The binder covers one continuous patch of Spt5, formed by the exposed edge of a β-sheet, a helix beside it and the loops around them. The target is the transcription elongation factor Spt5 from Thermofilaceae, possibly a single domain of it; Spt5 is known for associating with RNA polymerase during transcription. Every structure and outcome here was computed, with a structure prediction model judging each interface, and nothing was measured in the lab.

Target sequence: MEPVSAQKSPRFYAFRVTAGQEYNVAHLLYNRASKGRYRVNSIVVVPGVKGLVFIECEAIYEAQKLVAGMKHVRGAVKGAISFEEMESFIKPKPVVEIVRVGDVVEIIRGPFAGMRGKIVSIDPARNEVKVELAEAVYVLPVTINAEDIKVVKRAGE

Starting binder sequence (minibinder, 93 residues): SKLKKLIPIPYMTPNGEKGIIIINLSVDLDDEESKKYVKEMEKEYKKFQKEYEEIKKRNDEKSKEELQKLFQKDPLKLLRIKYEFRRSINLSQ

The target's edge strand, N41 to V45, lies against the binder's second strand, where I20, I22 and N24 form backbone-backbone H-bonds with V45, I43 and N41. The target helix carrying Y23, A26, H27, Y30 and A33 offers a mostly greasy face with some polar spots, and it meets both binder strands. The binder's second helix runs past F83, E84, E87 and I90 of the target at one end and past E56, E58 and K8 at the other. Binder R80 and R86 form salt bridges with these acids: R80 with E87, and R86 with E56 and E58.

Each candidate below was built on the reference, meaning the best design so far, and was compared with it.

## P8K

The change replaced a proline in the binder's first strand with lysine. The candidate was predicted to bind far better than the starting design, and it became the reference.

P8 had packed only on target Y30. K8 kept that contact and also reached H27. P75 and L76, on the binder's second helix, gained contacts with I90 and E87. Because this was a single change, the gain belongs to it. A likely reason is that lysine's long, flexible chain can lie along an aromatic ring while its charged end stays near polar groups and water.

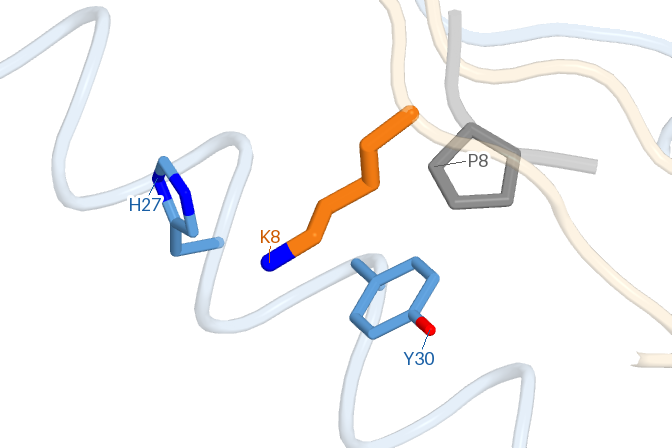
Close-up of P8K, with the old side chain in gray, the new one in orange and target residues H27 and Y30 in blue. Throughout, dashed lines are the polar contacts of just the one model drawn; the text counts only contacts that most of the models share.

## I20M+Q72R

One change sat in the middle of the binder's second strand and the other on its second helix. Together they were predicted to destabilize the complex relative to the reference, which stayed as it was.

M20 kept its backbone pairing with V45 and the contact with Y23, and it exchanged side-chain packing on V45 for A26 and H27. R72, where Q72 had made no steady contact, packed on P92 and formed a salt bridge with E147. K8 gained an H-bond to H27, while P75 lost I90. On paper the contacts grew, so they do not explain the drop, and the pair cannot show which change was responsible.

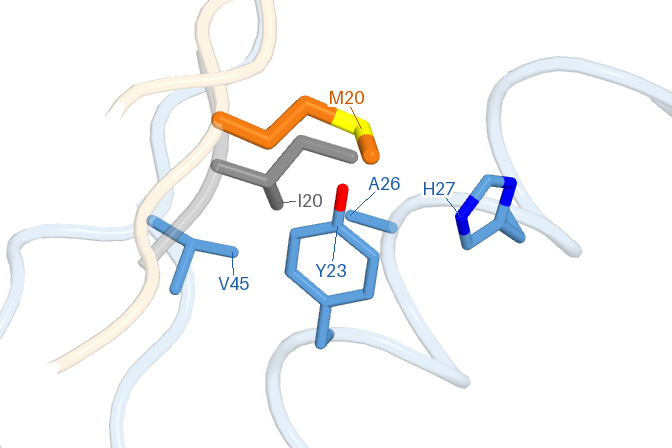
Close-up of I20M beside target residues Y23, A26, H27 and V45.

## L6I+I21V+P75I

These changes touched both binder strands and the start of the contacting part of the second helix. The candidate scored above the reference and replaced it, so all three were carried forward.

I6 packed on Y30 alone, where L6 had also touched A33 and S34. V21 kept V44 but let go of I90, and I75 held the I90 contact that P75 had made. Around them, Y11 lost its H-bond to the backbone of V45, P10 reached Y23, and Q72 gained an H-bond to the backbone of I90. That last bond may have helped, but the contacts show losses as well as gains, and the three changes were not separated.

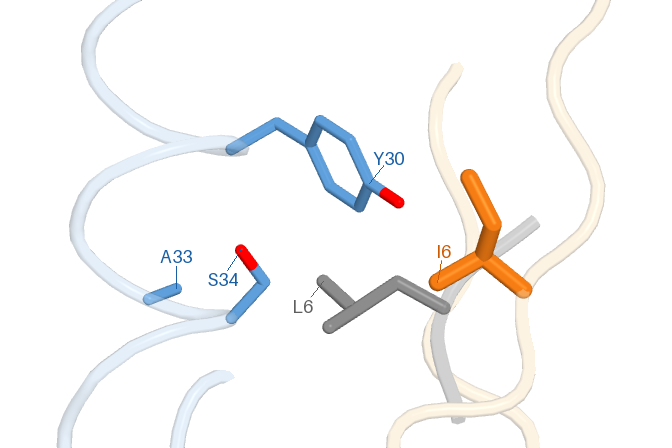
Close-up of L6I beside target residues Y30, A33 and S34.

## K4Q+T13S+V21I

Two changes fell in the first strand, and the third restored isoleucine at position 21. The candidate was computed to be strongly unfavorable, and the reference was kept.

At the changed positions almost nothing moved: Q4, like K4, had no steady contact, S13 still packed on P47, and I21 still packed on V44. The differences lay nearby. Q72 lost its H-bond to the backbone of I90 and P10 lost Y23, while E17 gained an H-bond to the backbone of G48. Those losses fit a weaker interface but hardly account for so large a fall, and no single change can be blamed.

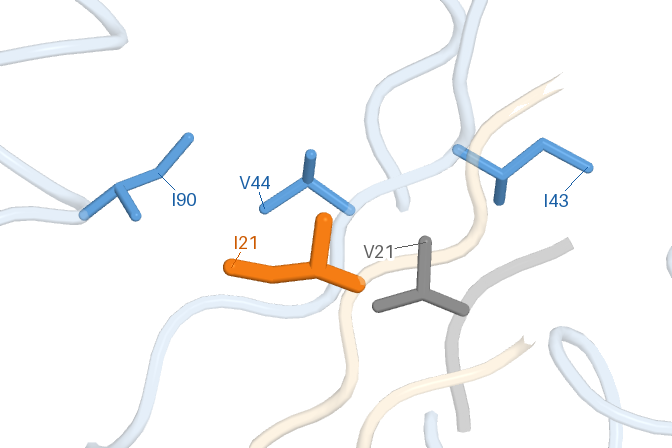
Close-up of V21I beside target residues I43, V44 and I90.

## I20M+N24I

Both changes were in the second strand, on residues whose backbones pair with the target's edge strand. The candidate was predicted to bind better than the reference, and both were carried forward.

M20 packed on Y23 and A26 in place of Y23 and V45. I24 gave up N24's side-chain H-bond to the backbone of V40 and packed on V40 instead. Both backbone pairings, with V45 and N41, survived. Elsewhere, K4 formed H-bonds to the backbones of A33 and G36, and I6 regained A33. The likely benefit is more nonpolar contact without loss of the strand pairing, though the two changes were not tested apart.

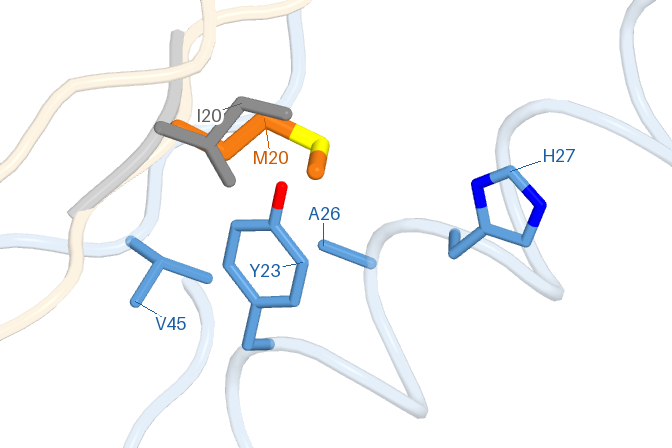
Close-up of I20M, here made together with N24I, beside target residues Y23, A26, H27 and V45.

## Q72N

This single change shortened a side chain on the second helix by one carbon while keeping its amide. It scored below the reference, which was retained.

Q72 had made an H-bond to the backbone of I90 and packed on K91. N72 did neither and packed on P92 instead; M20 also lost its contact with A26. The shorter chain probably could not reach the same partners.

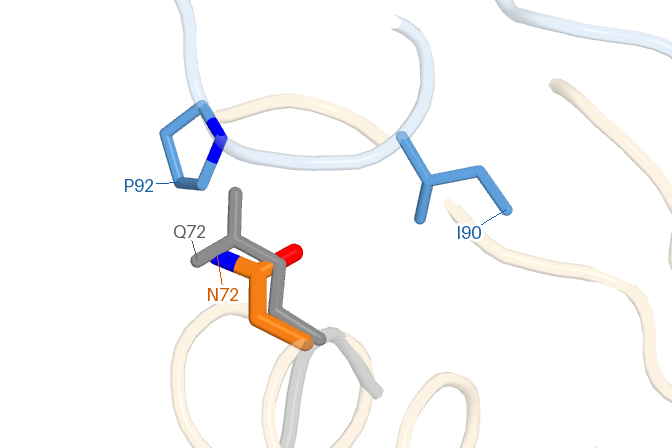
Close-up of Q72N, with the old binder laid onto the new pose, beside target residues I90 and P92.

## E17N+I22L

Both changes lay in the second strand, one near its start and one at its center. The pair was predicted to bind worse, so the reference did not change.

N17 still packed on P47 and added G48. L22 kept its backbone pairing with I43 and its packing on Y30 and I43 but lost A26. Farther off, K8 lost its H-bond to H27 and R86 its salt bridge with E58. The poorer fit of leucine against A26 may have contributed, but E17N changed a charge at the same time.

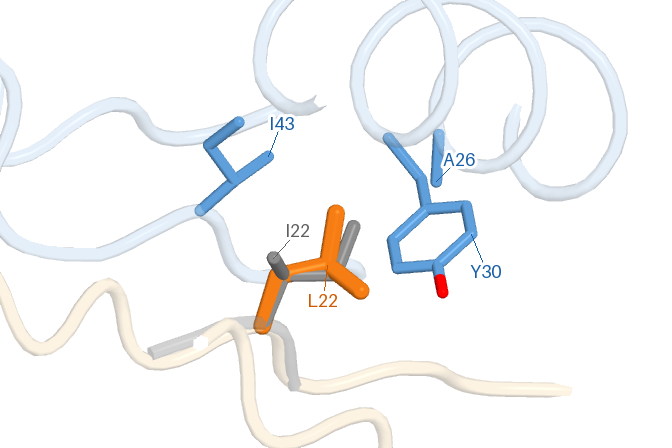
Close-up of I22L beside target residues A26, Y30 and I43.

## M20N+I23L+N90D

Two changes were in the second strand and one was near the end of the second helix. The complex was predicted to be strongly destabilized, and the reference remained in place.

N20 kept the pairing with V45 and the contact with Y23 but lost A26. L23 made the same marginal contacts with N41 and S42 as I23. N90 had formed an H-bond to E58; D90 turned to K8 and the backbone of S9. A polar side chain facing A26 and a negative charge near E58 are both plausible drawbacks, and their shares are unknown.

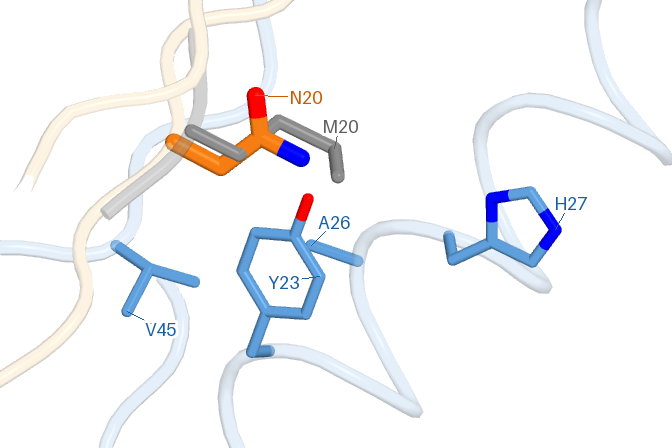
Close-up of M20N beside target residues Y23, A26, H27 and V45.

## I75M

This single change exchanged a branched side chain on the second helix for a longer, unbranched one. It was computed to be unfavorable, and I75 stayed.

Both side chains only grazed I90, and R86 even gained an H-bond to N41. The contacts give no reason for the loss.

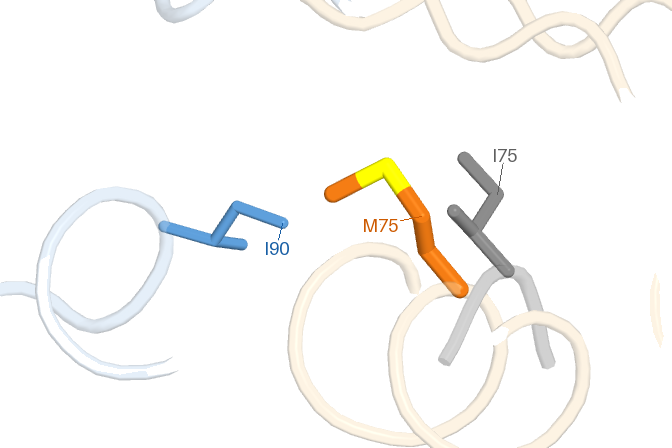
Close-up of I75M beside target residue I90.

## I23A+L91F

One change trimmed a side chain in the second strand, and the other put an aromatic ring near the end of the second helix. The candidate scored far below the reference, which was left unchanged.

A23 kept the same slight contacts with N41 and S42. L91 had lightly touched Q7, and F91 had no steady partner. K82 traded packing on S42 for an H-bond to the backbone of N41. These shifts are too small to explain the size of the fall.

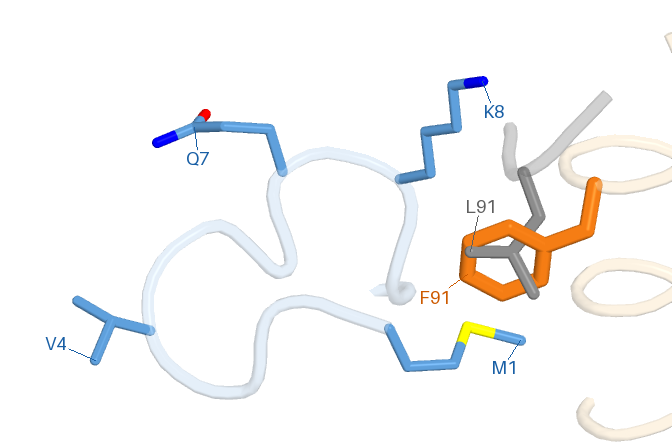
Close-up of L91F beside target residues M1, V4, Q7 and K8.

## G19I+L79M

The first change put a bulky residue at a glycine in the second strand; the second altered a helix residue facing the target. The candidate was predicted to bind far worse, and neither change was kept.

In the reference, G19 lay close to Y23, V45 and P47, and L79 packed on F83. The model did not settle on a reliable placement for the new binder, so its contacts cannot be compared. Isoleucine's bulk may have clashed where glycine had fitted, but L79M was present too.

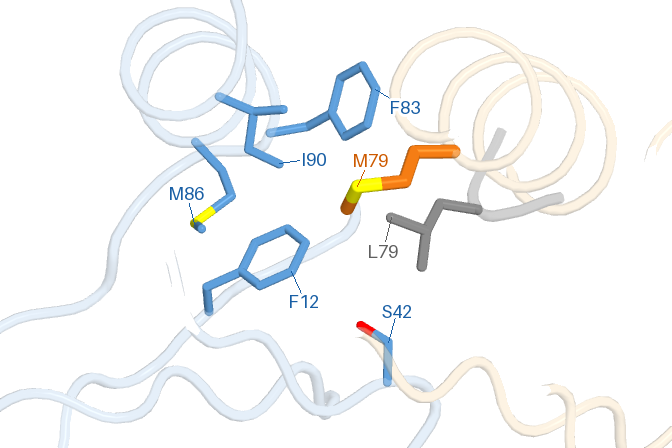
Close-up of L79M beside target residues F12, S42, F83, M86 and I90.

## E17F+I24M+L91F

These changes covered both ends of the second strand and the end of the second helix. Together they were computed to be highly unfavorable, and the reference stood.

Before the changes, E17 packed on P47, I24 packed on V40 and paired with N41, and L91 grazed Q7. Again no dependable placement emerged, so there are no new contacts to interpret and no way to divide the blame.

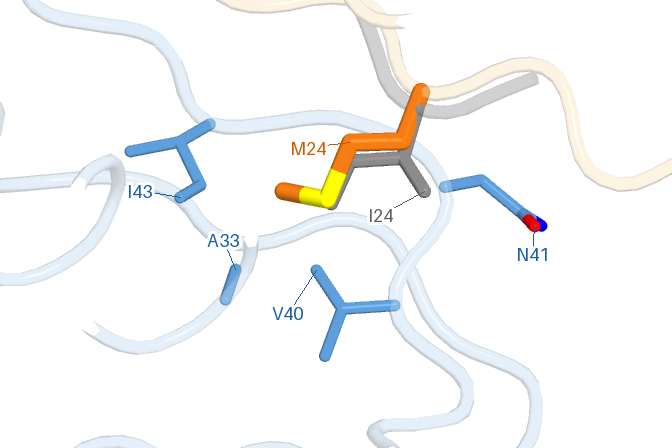
Close-up of I24M beside target residues A33, V40, N41 and I43.

## R80N

This single change removed a positive charge from the middle of the second helix. It was predicted to destabilize the complex, and R80 was retained.

R80 had packed on F83 and formed a salt bridge with E87. N80 kept F83 but lost the salt bridge, since asparagine is neutral as well as shorter. That loss is the likely reason.

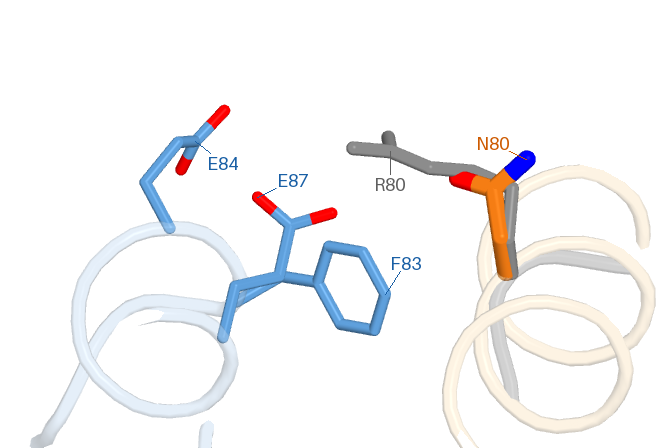
Close-up of R80N beside target residues F83, E84 and E87.

## Y11V+I23L+R86Y

One change fell in each strand and one on the second helix. The candidate scored below the reference, which was kept.

V11 only grazed P47, where Y11 had packed firmly. L23 matched I23's slight contacts. Y86 packed on P10 and N41 but could not replace R86's salt bridge with E58. Losing that charge pair is a reasonable partial explanation, though the weaker contact at position 11 came with it.

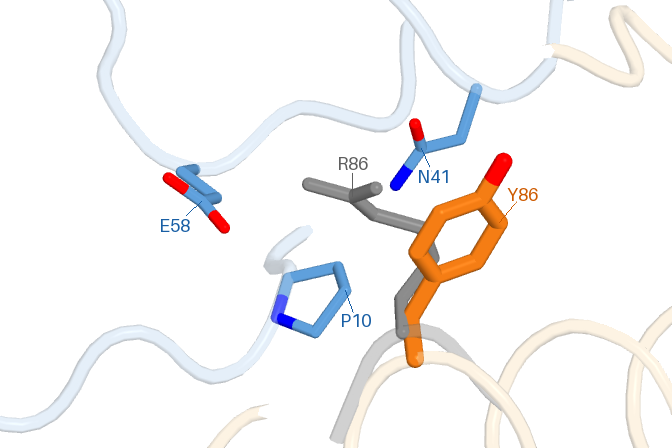
Close-up of R86Y beside target residues P10, N41 and E58.

## M20I+Q72R+K82Q

The first change restored isoleucine in the second strand, and the others altered polar residues on the second helix. The candidate was predicted to bind worse, and all three were dropped.

I20 packed on V45 instead of A26. R72 kept the H-bond to the backbone of I90 but packed on I90 rather than K91. Q82 kept N41 but lost K82's salt bridge with E56. R86 also lost its salt bridge with E58, and K8 its H-bond to H27. Fewer charge pairs with the target's acids probably hurt, though the three changes remain entangled.

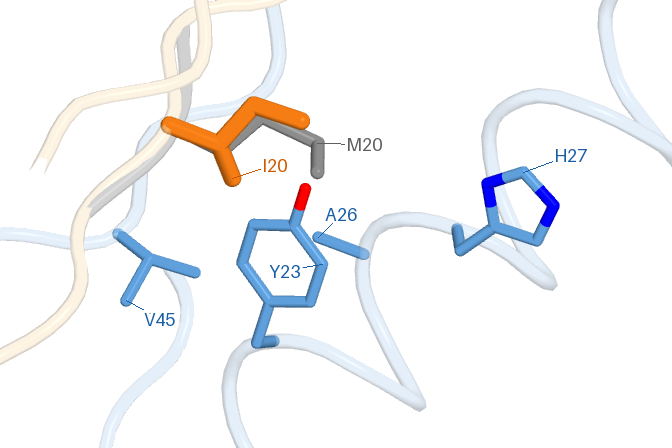
Close-up of M20I beside target residues Y23, A26, H27 and V45.

## The best design

The best design was the one carrying P8K, L6I, I21V, P75I, I20M and N24I. It scored far above the starting design, with a confidently predicted interface.

Final binder sequence: SKLKKIIKIPYMTPNGEKGMVIIILSVDLDDEESKKYVKEMEKEYKKFQKEYEEIKKRNDEKSKEELQKLFQKDILKLLRIKYEFRRSINLSQ

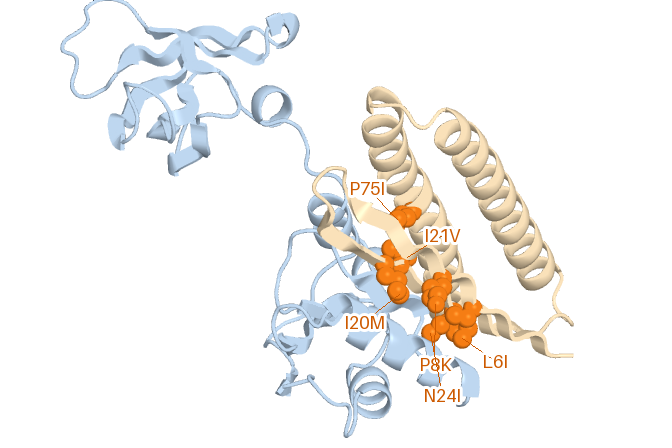
The whole final complex, with the target in pale blue, the binder in pale orange and the side chains that differ from the start as orange spheres.

## What this target wants from a binder

The predictions favor a strand that pairs with the target's N41 to V45 edge and carries nonpolar side chains. Isoleucine at 22 and 24 and methionine at 20 belong to the best design. Methionine at 20 also appeared in one losing pair, so its value rests on combinations. At position 8, lysine beside H27 and Y30 has the clearest support, as a large gain from one change.

On the second helix, the predictions favor arginine at 80, opposite E87, and glutamine at 72, long enough to reach the backbone of I90. Replacing either with asparagine alone was unfavorable. Isoleucine at 75 was preferred to methionine, for no visible reason. Positive charges at 82 and 86, facing E56 and E58, look worth keeping, but they were changed only alongside other residues.

The predictions advise against giving up positive charge near the target's acids, or shortening side chains that reach a specific partner. Bulk at G19, a polar residue at 20, phenylalanine at 91 and replacements of I23 appeared only in losing combinations, so they call for caution and not a firm rule.